# Shaping a nanobody against a DUF6916 protein

The starting design is a 126-residue nanobody that sits with its CDR2 against strands and loops of the target, a DUF6916 domain-containing protein from Azospirillaceae. Nearby framework residues and CDR3 also make contact. All structures and binding outcomes here are predictions, with no affinity measurements behind them.

Target sequence: MLDIVTRDMFFPHLDKKWVLEDGGGGYLELTLVKADPMHRTKIALVQRMPFLLIFRGPSDKIANEGTYNLSHPIVGTIEGVNVVPTMDLMDPDYPGARYYQVIFC

Starting nanobody: EVQLQASGGGLVQAGGSLRLSCAASGRNASKRAMAWFRQAPGKEREFVTAISHSGLISSYTDSVKGRFTISRDNAKNTVYLEMNSLKPEDTAVYYCATSDSSNISSVDREDDVAYWGQGTQVTVSS

Modelled complex:
Amino acid sequence: MLDIVTRDMFFPHLDKKWVLEDGGGGYLELTLVKADPMHRTKIALVQRMPFLLIFRGPSDKIANEGTYNLSHPIVGTIEGVNVVPTMDLMDPDYPGARYYQVIFC
Amino acid sequence: EVQLQASGGGLVQAGGSLRLSCAASGRNASKRAMAWFRQAPGKEREFVTAISHSGLISSYTDSVKGRFTISRDNAKNTVYLEMNSLKPEDTAVYYCATSDSSNISSVDREDDVAYWGQGTQVTVSS
Repeated sequence: MLDIVTRDMFFPHLDKKWVLEDGGGGYLELTLVKADPMHRTKIALVQRMPFLLIFRGPSDKIANEGTYNLSHPIVGTIEGVNVVPTMDLMDPDYPGARYYQVIFC
Repeated sequence: EVQLQASGGGLVQAGGSLRLSCAASGRNASKRAMAWFRQAPGKEREFVTAISHSGLISSYTDSVKGRFTISRDNAKNTVYLEMNSLKPEDTAVYYCATSDSSNISSVDREDDVAYWGQGTQVTVSS
């Protein structure tokens, strides 16, 4: 499942709400703010062009690094996604927001 | 059928730190969302923080964000509250709480709580 996930599944849904679920009663709404290709060097051979997702979350909830189910109403649910907290993007319209990265290799 | 025992309160100077513990026992203790509430003198009990049964997702009231951290150790059926940069307005009796559900939203309102622990007093002097 994760090996067939591509950047193009996410890019049309920039600025849309996505949901993380931790499988243990935790639930978090996020906004997808980046879906960028990660250009690999020509030395490495991979089955899929790697890409980076950045999500913005609310200031009052924290998702720790871990494995989650990630869902969107149109895309559906992607299970077993590793999510890692990352640096604040310092957007003045979203003070105190928390940011999360997901990397698909 | 769930018993909650809070401990770790005390007197601390402003800017100081304390760590509260809440030991849970009883049916499915490790499968429940857990929360901390607090009650200052003359005020209603208010939500402070909650954690999902997995420990991965937590939530915080605005006044404690960045200063308080909730965590849990399901092998010990214990929830912790690390309180840093304490202020006099954090002075309260702190209560741990849980519900009949693993859902984190089942413990963020006093009316949804199923079981309360004894309180532990936290006093922050200026």

Numbering runs sequentially along each chain, without an antibody scheme. The backbones of binder L56, S58 and Y60 hydrogen-bond to those of target N64, I62 and D60, respectively. Binder S52 and S54 bond to target D22, while binder H53 and I104 meet the target's glycine loop, G23 to G26.

Each variant is made from and compared with the working design, the best one so far.

## The CDR2 backbone

Problem: Binder G55 grazes target N64, and binder S58 pairs its backbone with target I62. What do G55L and S58N do together?

Solution: They are predicted to weaken binding greatly, and no reliable bound arrangement emerges. The CDR2 turn may need glycine's flexibility, but either substitution could be responsible.

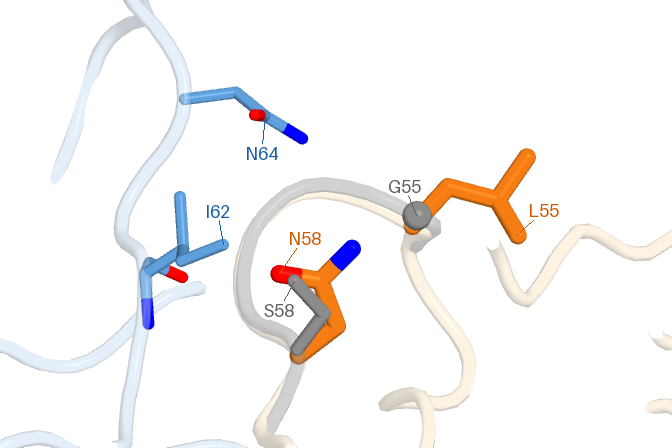
G55L and S58N near target I62 and N64, with old side chains gray, new ones orange and target residues blue. Each close-up shows one of several predicted models, with close polar atoms joined by dashes; the discussion ignores those that don't recur across predictions.

Problem: What does S58P alone do at that backbone pairing with target I62?

Solution: The variant is a far poorer predicted binder and cannot be placed with confidence. Proline lacks an amide hydrogen and restricts the backbone, which probably disrupts the pairing.

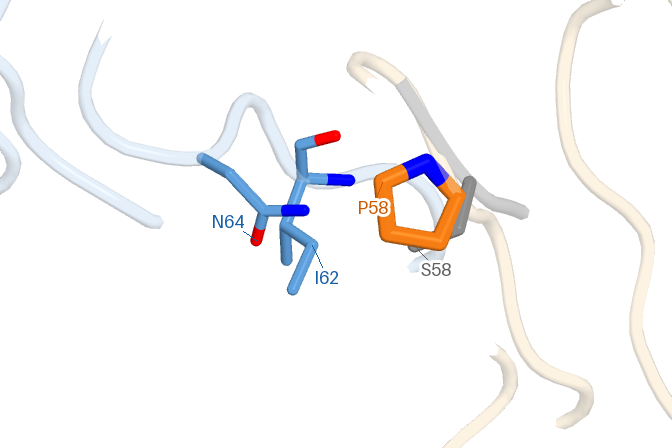
S58P beside target I62 and N64.

## Around target D22 and the glycine loop

Problem: Binder H53 rests against target G24, and their backbones share a hydrogen bond. How does H53S fare?

Solution: The modelled interaction gets stronger, and H53S enters the working design. Serine keeps the backbone bond and adds its own to the G24 backbone. A small hydroxyl plausibly suits a loop that offers only main-chain partners.

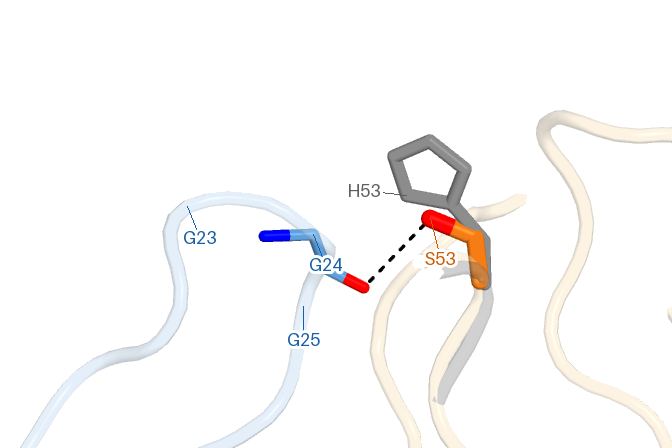
H53S beside target G23, G24 and G25.

Problem: Binder S54 hydrogen-bonds to target D22, and I104 in CDR3 makes a backbone bond with target G25. What follows from S54T with I104L?

Solution: This is a better predicted binder, and both substitutions are carried forward. Both bonds persist, and T54 now also packs against D22. Threonine's extra methyl may improve the fit, though leucine's share cannot be separated.

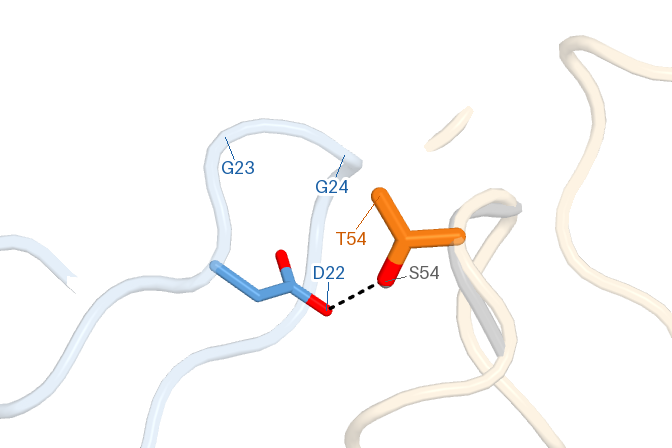
S54T beside target D22, G23 and G24.

Problem: Binder S52 bonds to target D22, while binder L56 lies against target D22 and Y68 and pairs with the N64 backbone. What happens with S52E and L56R?

Solution: The predicted effect is strongly negative, with no dependable placement. Glutamate may be repelled by D22, and arginine may fit poorly where leucine lay.

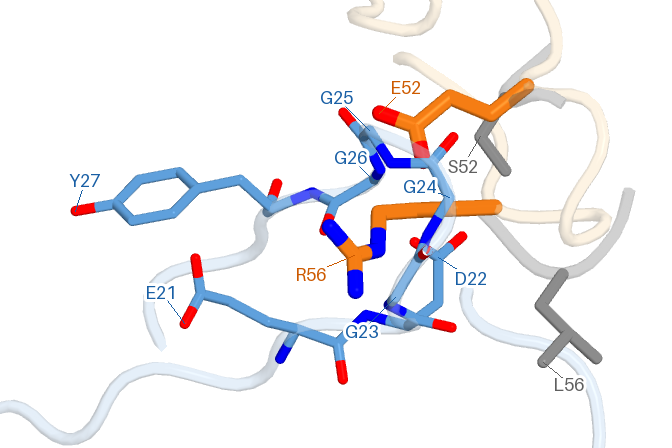
S52E and L56R overlaid on the earlier pose, near target E21 to Y27.

Problem: Binder T54 bonds to and touches target D22, and binder L104 pairs with the backbone of target G25. What about T54I with L104S?

Solution: The pair is predicted to weaken binding. I54 touches D22 and G24 without a hydrogen bond, and S104 bonds to the G24 backbone instead. Backbone bonds from binder S53 to target G24 and binder G55 to target N64 disappear, suggesting that CDR2 shifts.

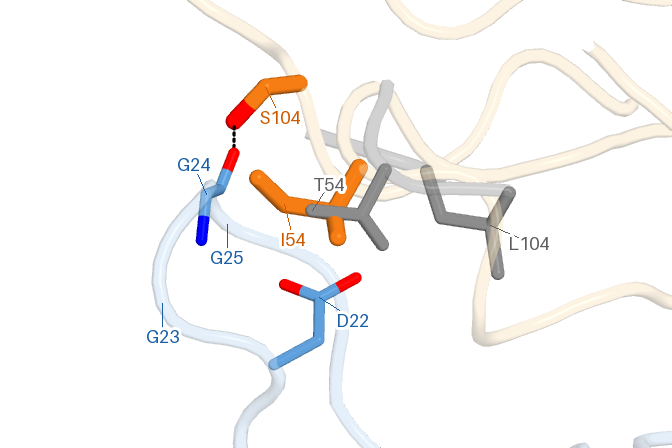
T54I and L104S beside target D22 to G25.

Problem: Binder S53 and L104 hold the backbone of target G24 and G25, respectively. How do S53D and L104V affect the design?

Solution: The modelled interaction gets much weaker. D53 bonds to the G25 backbone but sits near negatively charged D22, and V104 has no stable contact. Binder S102 and N103 gain contacts, while I57 leaves target A63. Charge repulsion is a likely contributor.

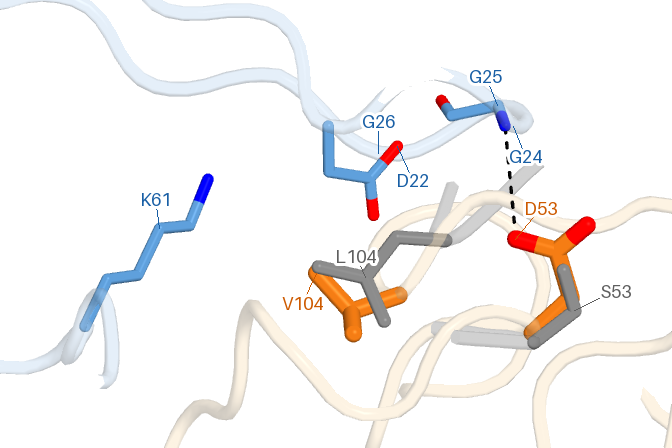
S53D and L104V with target D22, G24, G25, G26 and K61.

## The binder's side chains at 56 and 57

Problem: Binder I57 nestles among target D22, G26, Y27, A63 and Y68, and binder S52 bonds to D22. What comes of S52A with I57K?

Solution: The combination is predicted to be very harmful, and no convincing complex forms. Alanine removes a hydroxyl and lysine brings charge into a largely nonpolar site; either could explain the result.

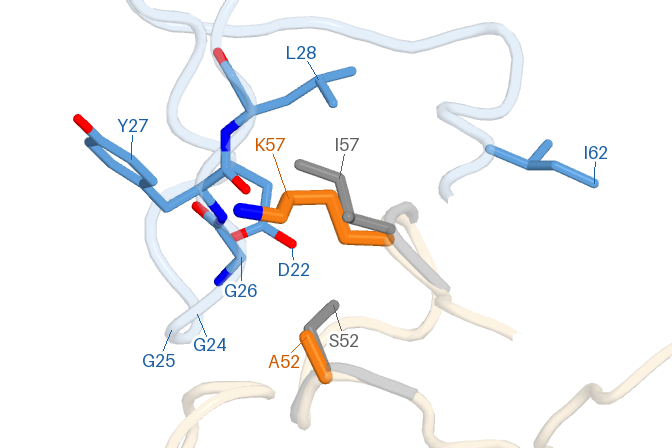
S52A and I57K overlaid on the earlier pose, near target D22, G26, Y27 and L28.

Problem: With binder T54 bonded to target D22 and binder I57 in that same site, what do T54N and I57W do?

Solution: Predicted binding is about unchanged, and neither is adopted. N54 keeps the D22 bond, while W57 also bonds to D22 and reaches target L20, L28 and K61. Other contacts form too, but binder S52 and S53 lose their hydrogen bonds, so gains and losses may cancel.

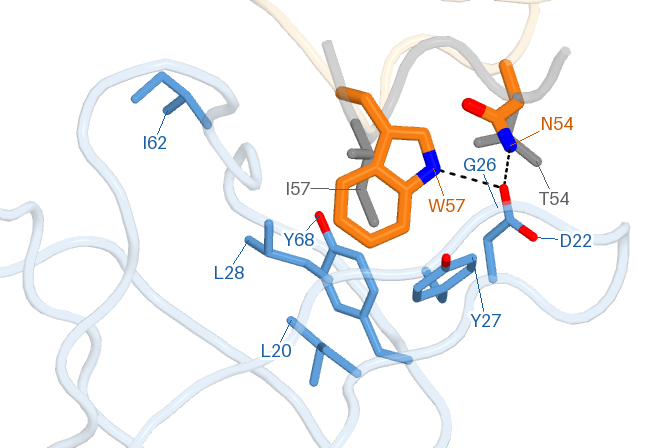
T54N and I57W with target L20, D22, Y27, L28 and Y68.

Problem: Binder L56 leans on target D22 and Y68 and pairs with the N64 backbone. How does the aromatic substitution L56F fare?

Solution: It gives a poorer predicted binder. F56 keeps the same partners, and binder S53 even gains packing against target G24. The contacts do not explain the decline.

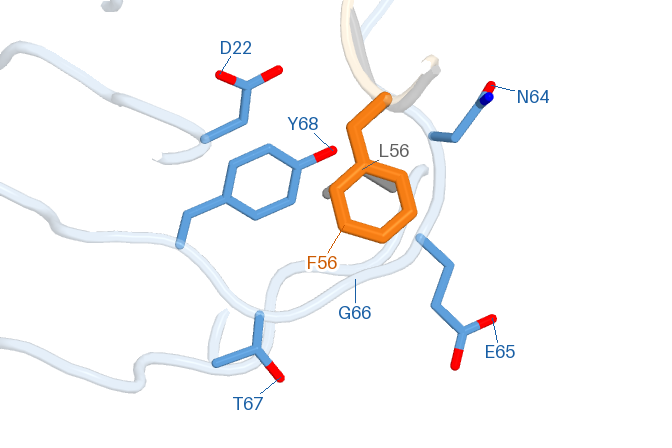
L56F beside target D22 and N64 to Y68.

Problem: Facing the same target residues, what does L56I, a change to leucine's isomer, do?

Solution: The predicted effect is negative. I56 retains leucine's contacts, but neighbouring G55 loses its backbone bond to target N64. Branching closer to the main chain may disturb the turn.

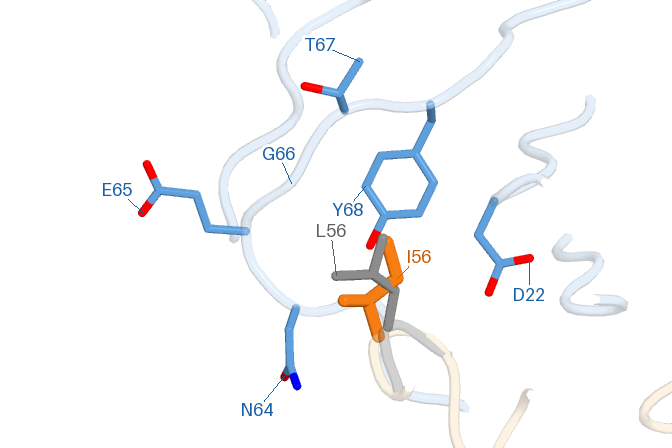
L56I beside target D22 and N64 to Y68.

## CDR2 and CDR3 side by side

Problem: Binder I57 spans target D22, G26, Y27, A63 and Y68, while S102 in CDR3 only brushes target G24 and G25. What results from I57T with S102T?

Solution: These are predicted to weaken binding sharply. T57 bonds to D22 and touches G26 and L28 but gives up Y27, A63 and Y68, and binder T54 stops packing against D22. T102 remains peripheral, so lost nonpolar contact at 57 is the likelier cause.

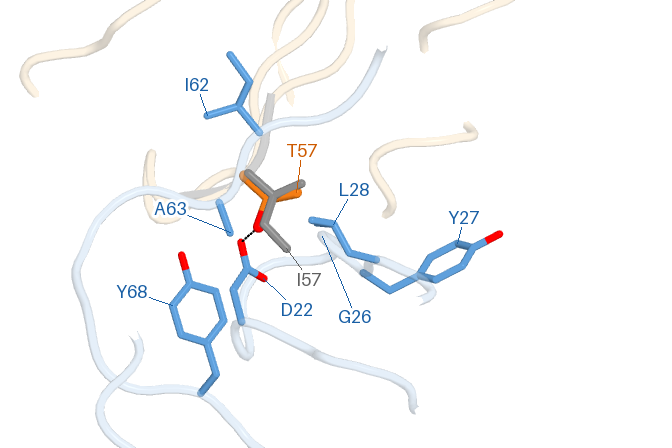
I57T among target D22, G26, Y27, L28, A63 and Y68.

Problem: Binder S52 bonds to target D22, and binder S58 pairs with target I62. What is the effect of S52D with S58M?

Solution: The variant is a much poorer predicted binder. M58 keeps the pairing and leans on I62, but D52, now against target G26, puts its charge near D22. Binder S53 and L104 lose their backbone pairings and I57 leaves target A63, plausibly through that repulsion.

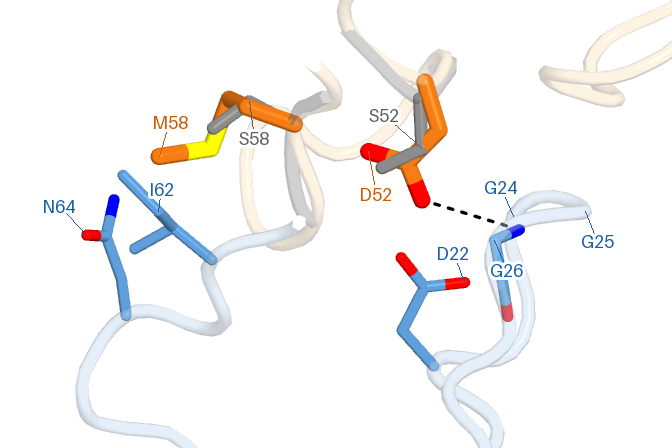
S52D and S58M with target D22, G26, I62 and N64.

Problem: Suppose S52D, at the bond to target D22, comes instead with S102Y, where serine skims target G24 and G25. What then?

Solution: The modelled interaction becomes far weaker. Y102 settles against G24, but D52 again lies near D22, and binder S53, T54 and I57 each lose contact. The repeated pattern points toward the aspartate, although it is never tested alone.

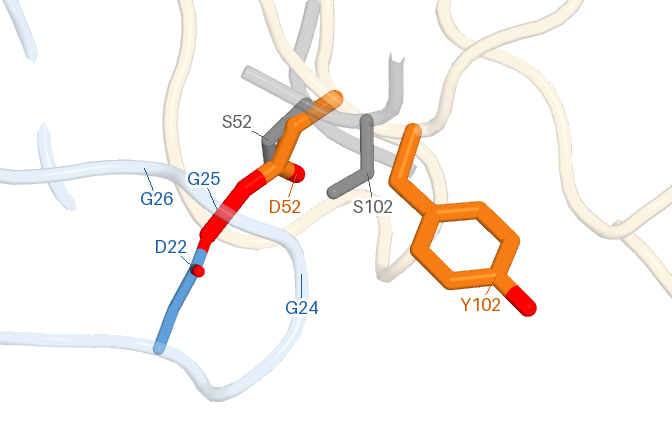
S52D and S102Y with target D22, G24, G25 and G26.

Problem: Binder S58 meets target I62 through its backbone, and N103 in CDR3 hardly reaches target G25. What do S58A and N103L do?

Solution: They are predicted to be harmless, with no clear gain, so the working design stands. A58 keeps the pairing and L103 stays marginal. Binder I57 replaces binder S59 against target K61. The hydroxyl at 58 appears dispensable.

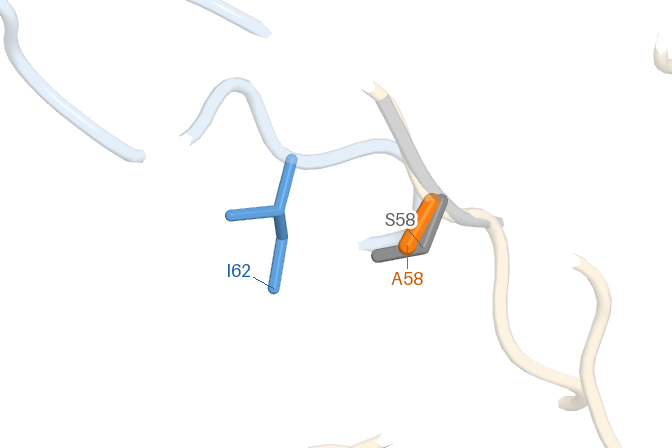
S58A beside target I62.

Problem: Binder T54 bonds to and packs against target D22, while binder S102 lies at the fringe of the glycine loop. How does T54I with S102D turn out?

Solution: The predicted effect is roughly neutral, and neither is kept. I54 trades the hydrogen bond for wider contact along target D22 to G24, and D102 rests on G24 and G25. That packing may compensate, or L104S may have caused the earlier decline with T54I.

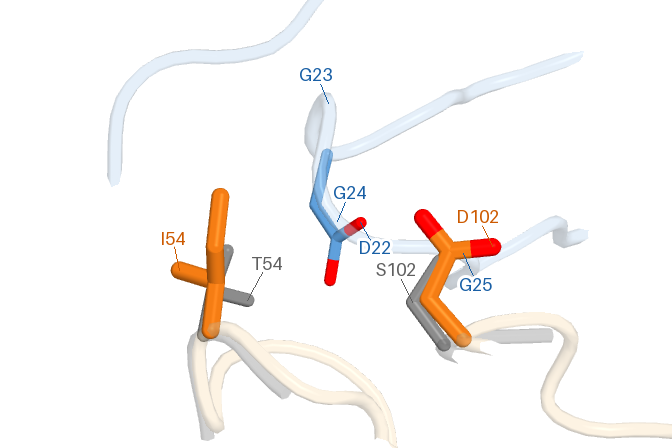
T54I and S102D beside target D22 to G25.

Problem: Binder I57 contacts target D22, G26, Y27, A63 and Y68. What does I57D do on its own?

Solution: It is predicted to be severely harmful, leaving the binding position uncertain. Aspartate probably both sacrifices nonpolar packing and repels D22.

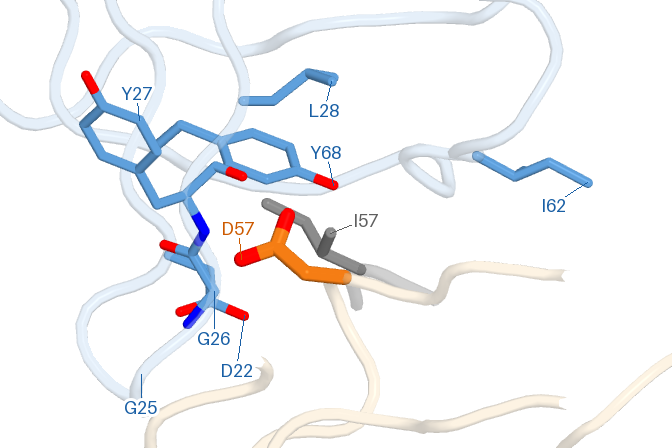
I57D overlaid on the earlier pose, near target D22, G26, Y27 and Y68.

Problem: Binder S52 and T54 both offer hydroxyls to target D22. What happens with S52Y and T54H?

Solution: The result is a far poorer predicted binder with no trustworthy placement. Both hydroxyl positions now carry rings, which may crowd the loop. Since 54 accepts other side chains in some variants, tyrosine at 52 is the stronger suspect.

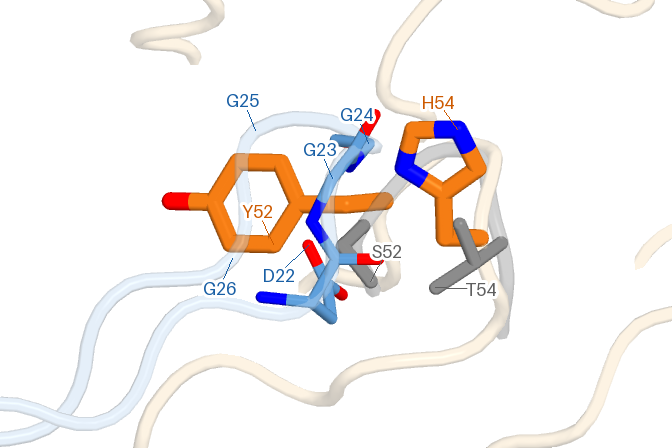
S52Y and T54H overlaid on the earlier pose, near target D22 to G26.

Problem: Binder M34 in CDR1 has no lasting target contact, and binder N103 just grazes target G25. What do M34I and N103L do?

Solution: They are predicted to strengthen binding, and both join the working design. Neither gains a contact itself, but binder S53 now packs against target G24 and binder L104 against target G26. The loops may settle differently. N103L brings no gain alongside S58A, which hints at a role for M34I without isolating it.

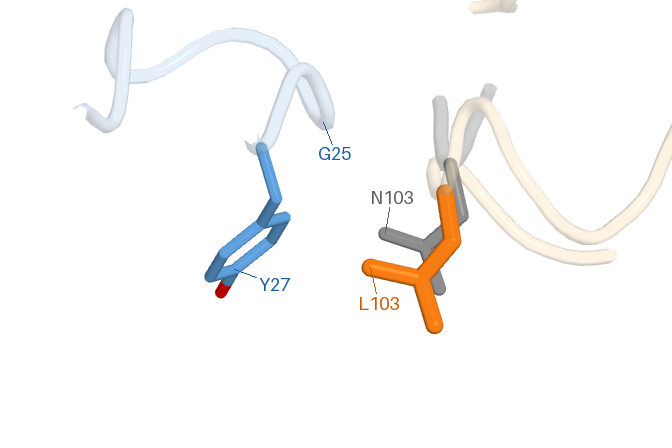
N103L beside target G25 and Y27.

## The whole interface

The best design carries M34I, H53S, S54T, N103L and I104L. It is a far better predicted binder than the start, and its interface is modelled with confidence.

Final nanobody: EVQLQASGGGLVQAGGSLRLSCAASGRNASKRAIAWFRQAPGKEREFVTAISSTGLISSYTDSVKGRFTISRDNAKNTVYLEMNSLKPEDTAVYYCATSDSSLLSSVDREDDVAYWGQGTQVTVSS

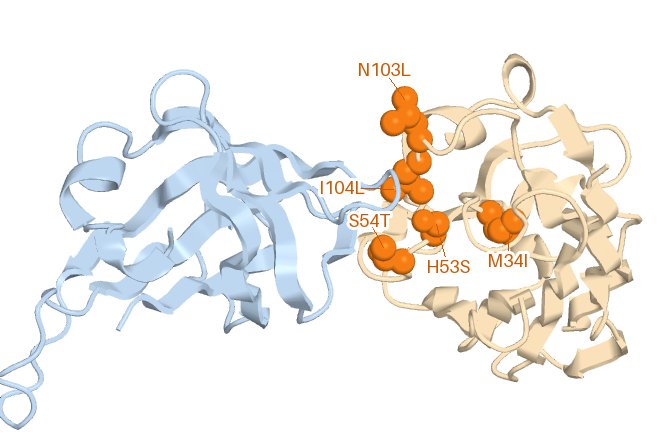
The final complex, with the target pale blue, the binder pale orange and side chains that differ from the start as orange spheres.

The predictions favor a binder that pairs its backbone at 56, 58 and 60 with target N64, I62 and D60, and at 53 and 104 with the glycine loop. Around target D22 and that loop they favor small hydroxyl side chains: serine at 52 and 53 and, less strictly, threonine at 54.

Binder position 57 suits a sizeable hydrophobic residue, with isoleucine retained and tryptophan tolerated alongside T54N. Leucine is preferred to phenylalanine or isoleucine at 56, and serine or alanine serves at 58. G55, I34, L103 and L104 belong to the favored design, though their separate contributions are unresolved.

The predictions disfavor proline at 58, charged or small polar residues at 57, and acidic side chains at 52, 53 or 57, close to the negative charge of target D22.